# Editing a minibinder against a GCN5-related N-acetyltransferase

The target was a GCN5-related N-acetyltransferase from Methanomicrobiales.

Target sequence: MKDTNIEISIIKDWNIEEIIDLYREGGWWKEEWDPDEIKPLISGSFLFAVAINKKNRAVGMGRVISDGSSDGYVQDLVVRSDYRGTGLGRRILKTLVAESRKRGLSWIGLIAEPGTSKFYEKEGFSIMDDHIPMVLRFYDD

Starting binder sequence: MSEERRRRIINHLLTILIIILHRRGEIRRSQLANLVRSAGVPEEDVEEVAREVEEILKNYPGVAIVLREQ

However plausible they appear, all structures and binding effects described here were computed rather than measured.

## The helices and their hydrophobic contacts

In round 1, adding L14Q+R37W+Y60R to the binder was predicted to make binding far weaker, and no reliable pose emerged. Binder L14, in helix 1, and Y60, in a loop, had both rested against target L136, while R37 in helix 2 only grazed target G44. Placing polar groups around that leucine was a plausible cause, although the edits were not separated.

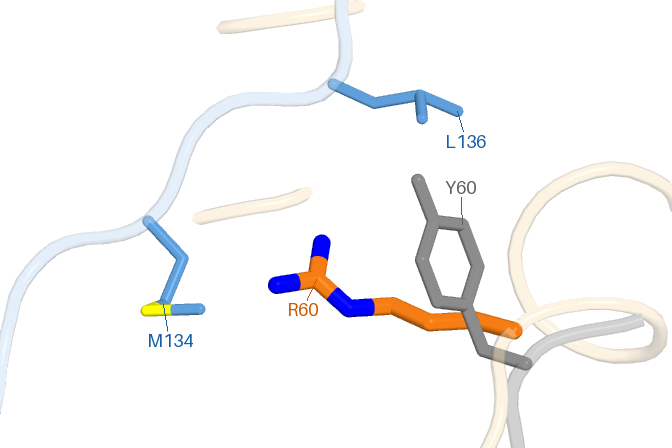
Y60R is laid onto the earlier pose, with the old side chain gray, the new one orange and target M134 and L136 blue. In every panel, a dashed line is a polar contact in that particular model; the text follows the consensus of the predictions, so the two can differ.

Edited by L35V in round 2, the binder was expected to bind less strongly than the starting design. The shorter side chain in helix 2 still met target D67 but no longer lay against S66. Contacts with target S45, I65 and S69 appeared elsewhere, while helix 1 lost packing on target Y73, H131 and P133, suggesting an unfavorable shift in fit.

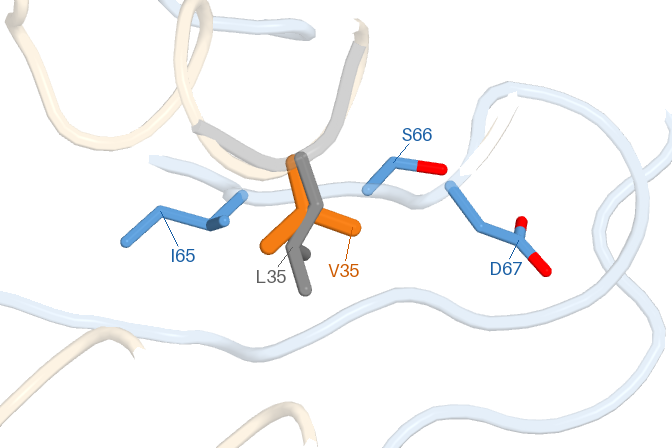
L35V is shown with target I65, S66 and D67.

Once L57A was in the sequence, in round 3, predicted affinity was higher, and this variant became the running best. Neither leucine nor alanine at this helix 3 position touched the target consistently, so the contacts did not explain the gain.

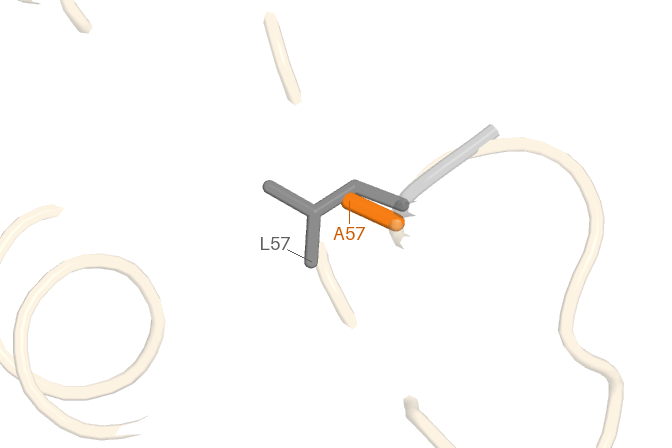
L57A is shown with no target residue near enough to draw.

Adding M1L+I19L+A39F in round 4 weakened modelled binding, and the edits were dropped. The binder's N-terminal residue lost its backbone hydrogen bond to target E37, and position 19 in helix 1 moved from target H131 to Y73. In helix 2, position 39 traded a backbone hydrogen bond with target R63 for packing on I65. The new hydrophobic contacts may not have repaid the lost bonds.

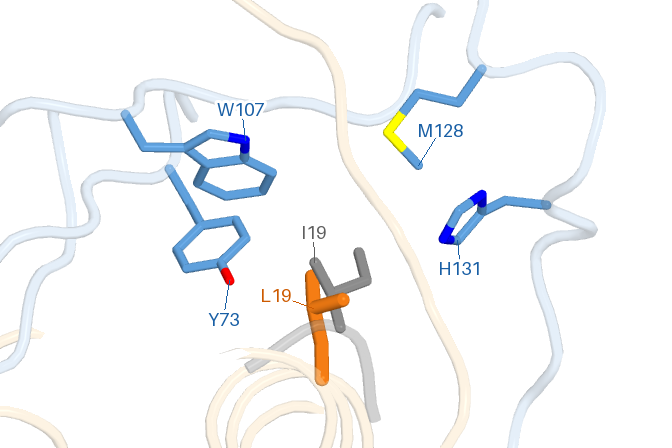
I19L is shown among target Y73, W107, M128 and H131.

## The loops and the start of helix 1

With I27K, in round 5, the binder was predicted to bind far less strongly. The loop isoleucine had only brushed target D67. Lysine might seem suited to an acidic neighbor, yet the variant could not be placed with confidence, perhaps because isoleucine supported the binder's own fold.

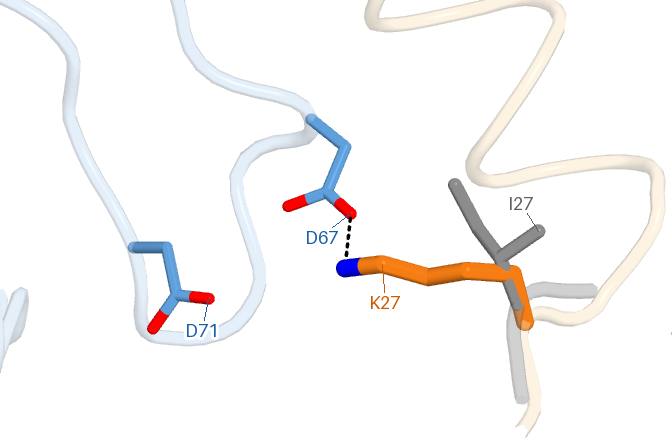
I27K is shown near target D67 and D71.

Once R5S+R7F+A39R was introduced in round 6, computed affinity was far lower and the pose uncertain. In helix 1, R5 had lain against target W33 and paired with E37, while binder R7 had rested on target F138. Serine could not reproduce that salt bridge, and arginine at binder position 39 may have repelled target R63, but no edit was individually implicated.

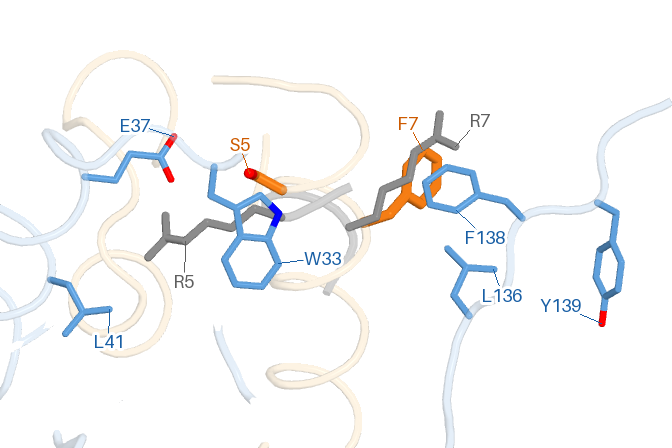
R5S+R7F is shown with nearby target residues, including W33, E37 and F138.

Adding Y60K in round 7 was expected to make binding weaker, so the loop kept its tyrosine. Lysine still reached target L136, but a flexible, charged chain probably covered the leucine less well than an aromatic ring. That reading also fitted the earlier variant containing Y60R.

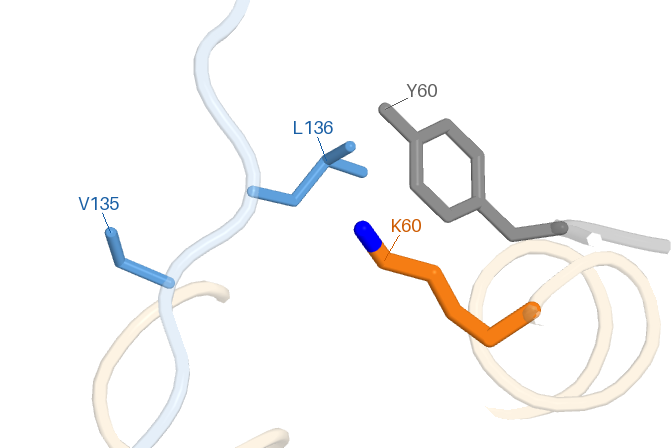
Y60K is shown beside target V135 and L136.

## Around the target strand from R63 to S66

When edited by S38K in round 8, the binder was modelled as binding far less strongly, with no dependable pose. The helix 2 serine had nestled against target I65 and hydrogen-bonded to the backbone of S66, while its own backbone engaged target R63. So close an approach probably left no room for lysine.

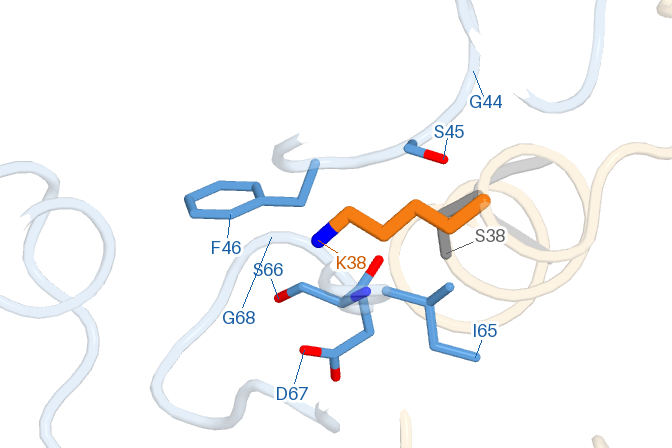
S38K is laid onto the earlier pose beside target G44 to F46 and I65 to G68.

With N34F in the sequence, in round 9, predicted affinity was essentially unchanged, and the edit was not kept. The helix 2 asparagine had hydrogen-bonded to the backbone of target D67, whereas the ring spread across target F46, S66, D67 and G68. Broader packing apparently offset the lost bond.

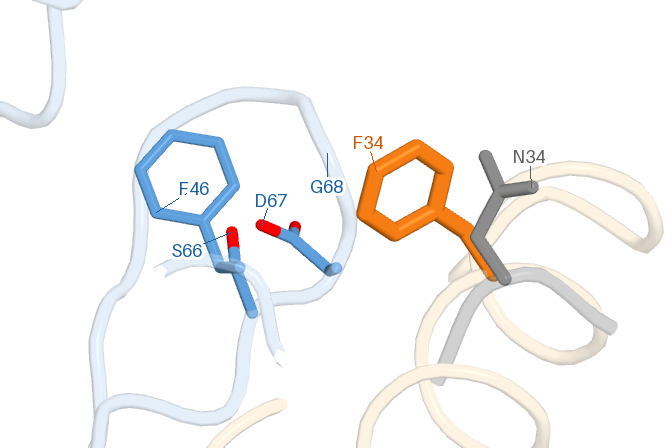
N34F is shown with target F46, S66, D67 and G68.

Adding R37Q+A39W+G62I in round 10 made computed binding far weaker and left the pose unresolved. Binder R37 had only skimmed target P40 and G44, and binder G62, in a loop, had no lasting contact. Tryptophan may have crowded the backbone bond from position 39 to target R63, although replacing the flexible glycine could also have strained the loop.

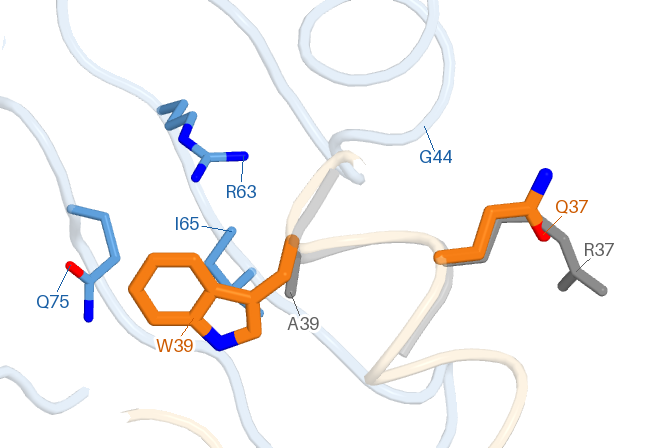
R37Q+A39W is shown with target G44, R63, I65 and Q75.

Edited by H12T in round 11, the binder was predicted to bind more strongly, making L57A+H12T the running best. The helix 1 histidine had packed against and hydrogen-bonded to target Q75, whereas threonine scarcely reached I65 and Q75. Binder E4 also gained contact with target W33. The smaller residue may have let the helix settle better, outweighing the hydrogen bond.

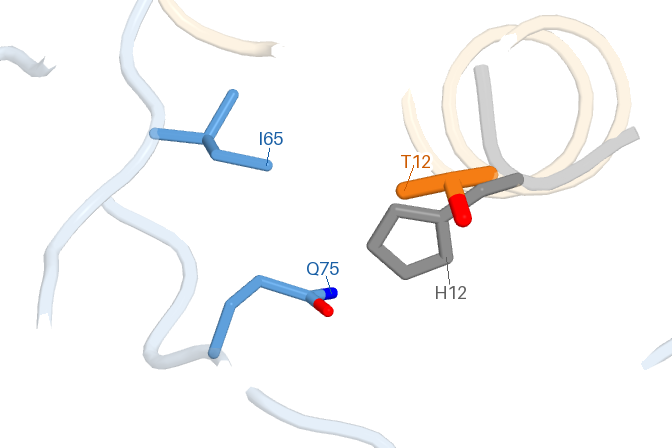
H12T is shown beside target I65 and Q75.

## The target loops around D67 and L136

Once Q31Y was present, in round 12, expected affinity was far lower, and no convincing complex formed. The helix 2 glutamine had lain against target D67. A rigid aromatic ring may have been too bulky for this polar loop.

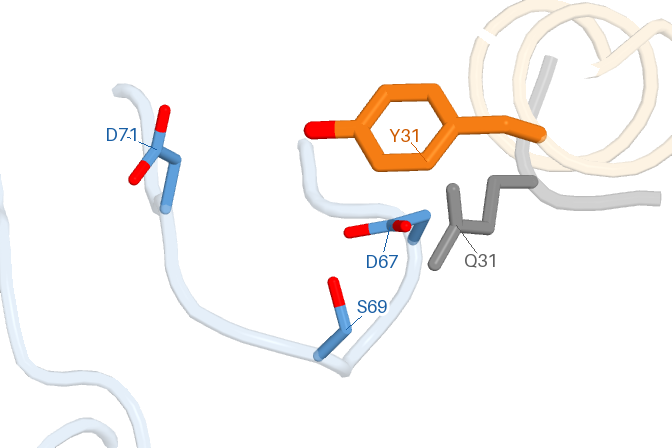
Q31Y is shown with target D67, S69 and D71.

Adding R5L+N11L+I16M to helix 1 in round 13 was predicted to make binding far weaker. Binder L5 still touched target W33 but could not form the salt bridge to E37. Position 11 lost its hold on the target, including a hydrogen bond to the L136 backbone, while binder M16 preserved packing on target I65 and Y73. The lost polar interactions were the likelier cause, though neither was tested alone.

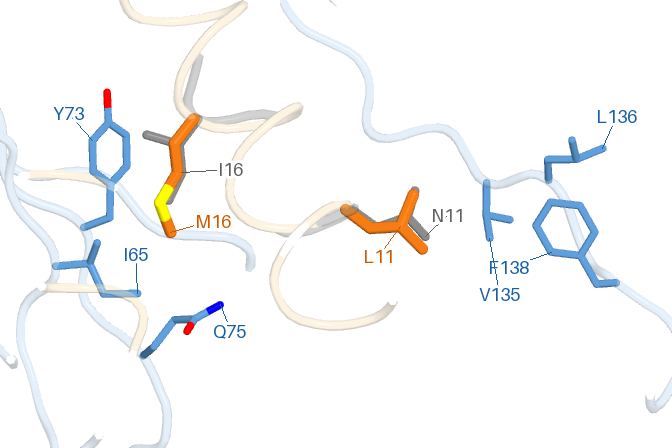
N11L+I16M is shown with target I65, Y73, Q75, V135, L136 and F138.

Edited by L35V in round 14, the running best was expected to bind about as strongly as before, and the edit was set aside. Valine retained contact with target D67, and a hydrogen bond between backbones replaced the packing on target S66. That bond had not appeared in round 2, which may explain why the same edit was tolerated alongside L57A+H12T.

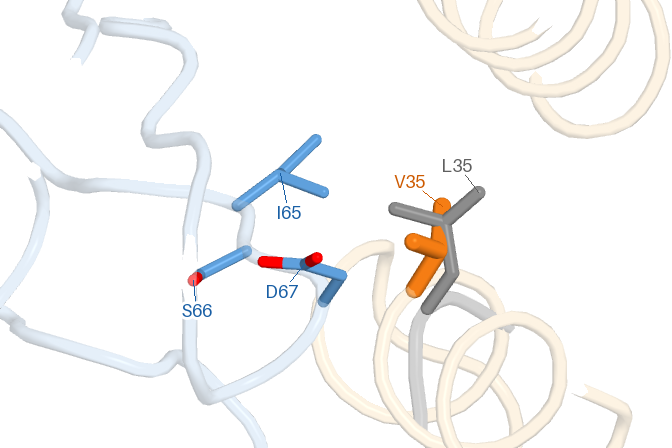
L35V is shown next to target I65, S66 and D67.

Once E3K+H22S+L35V was in the sequence, in round 15, modelled affinity was higher, and all three edits entered the running best. In helix 1, K3 formed a salt bridge to target D140 where glutamate had made no steady contact, and S22 hydrogen-bonded to target H131, which histidine had hardly reached. Binder V35 behaved as in round 14. Since L35V alone had then been neutral, the gain probably involved one or both helix 1 edits.

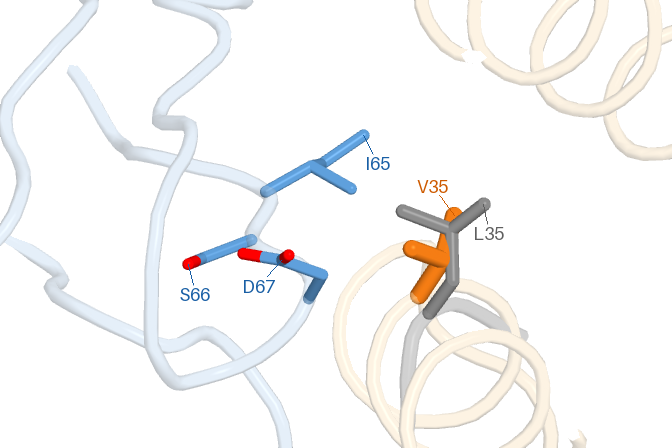
L35V, from the combined edit, is shown with target I65, S66 and D67.

## The target aspartates D140 and D71

Adding R7E in round 16 made little difference to predicted binding, and arginine was retained. Glutamate lost the salt bridge to target D140 but still leaned on F138. Packing by the side chain's carbon stem therefore seemed more important here than its charge.

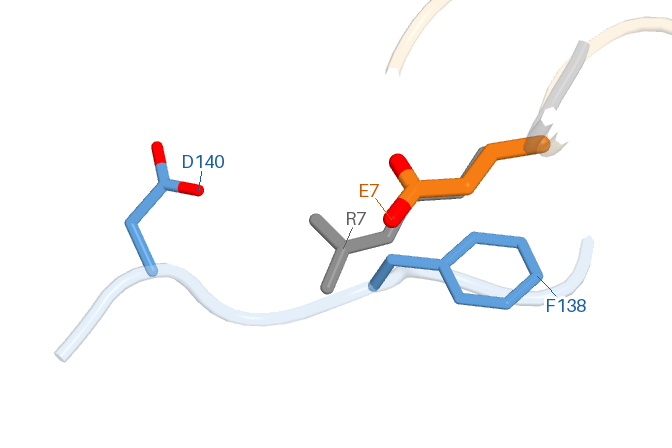
R7E is shown beside target F138 and D140.

With R23Y, in round 17, the binder was computed to bind far less strongly and had no trustworthy pose. The helix 1 arginine had paired with target D71 while lying against W107. Tyrosine could offer a packing surface but no positive charge, which probably accounted for the loss.

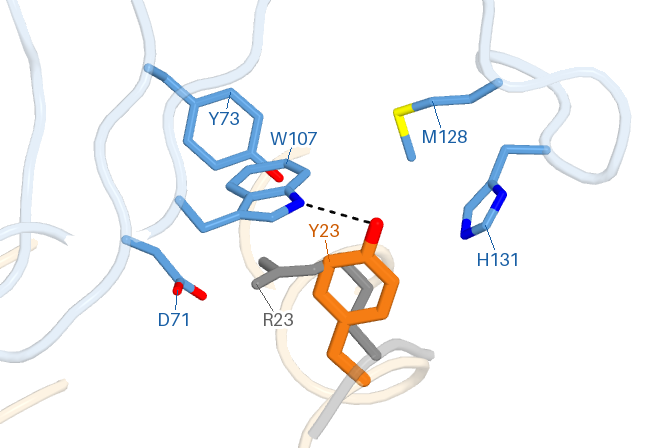
R23Y is shown among target D71, Y73, W107, M128 and H131.

## The interface as a whole

The best design overall carried E3K+H12T+H22S+L35V+L57A. It was predicted to bind far better than the starting design, through a confidently modelled interface.

Final binder sequence: MSKERRRRIINTLLTILIIILSRRGEIRRSQLANVVRSAGVPEEDVEEVAREVEEIAKNYPGVAIVLREQ

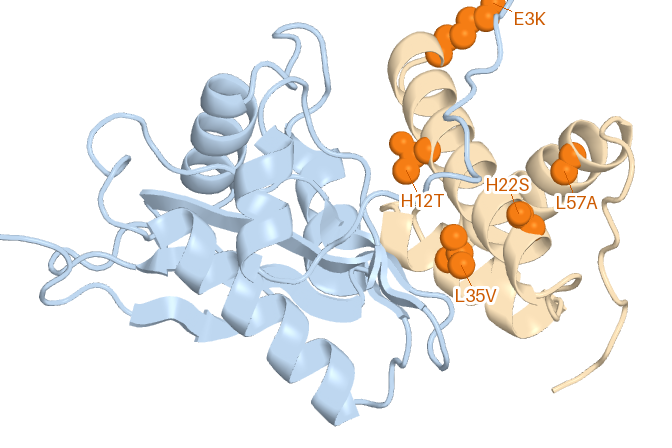
The final complex is shown with the target pale blue, the binder pale orange and the edited side chains as orange spheres.

The predictions favored hydrophobic packing surrounded by specific polar contacts. Binder I16, I19 and I20 covered target Y73, while binder L14 and I56 met target L136, near which tyrosine was preferred to lysine at position 60. Arginines at binder positions 5, 23 and 24 paired with target carboxylates, with the clearest evidence for R23, whereas the charge at position 7 was dispensable. Short polar side chains at 11 and 38 bonded to the target backbone, and position 34 accepted either asparagine or phenylalanine.

The predictions also favored threonine at 12, alanine at 57, and lysine at 3 together with serine at 22. They disfavored lysine at 27 or 38, tyrosine at 23 or 31 and, on the evidence of combined edits only, large side chains at 39 or the loss of R5 and N11.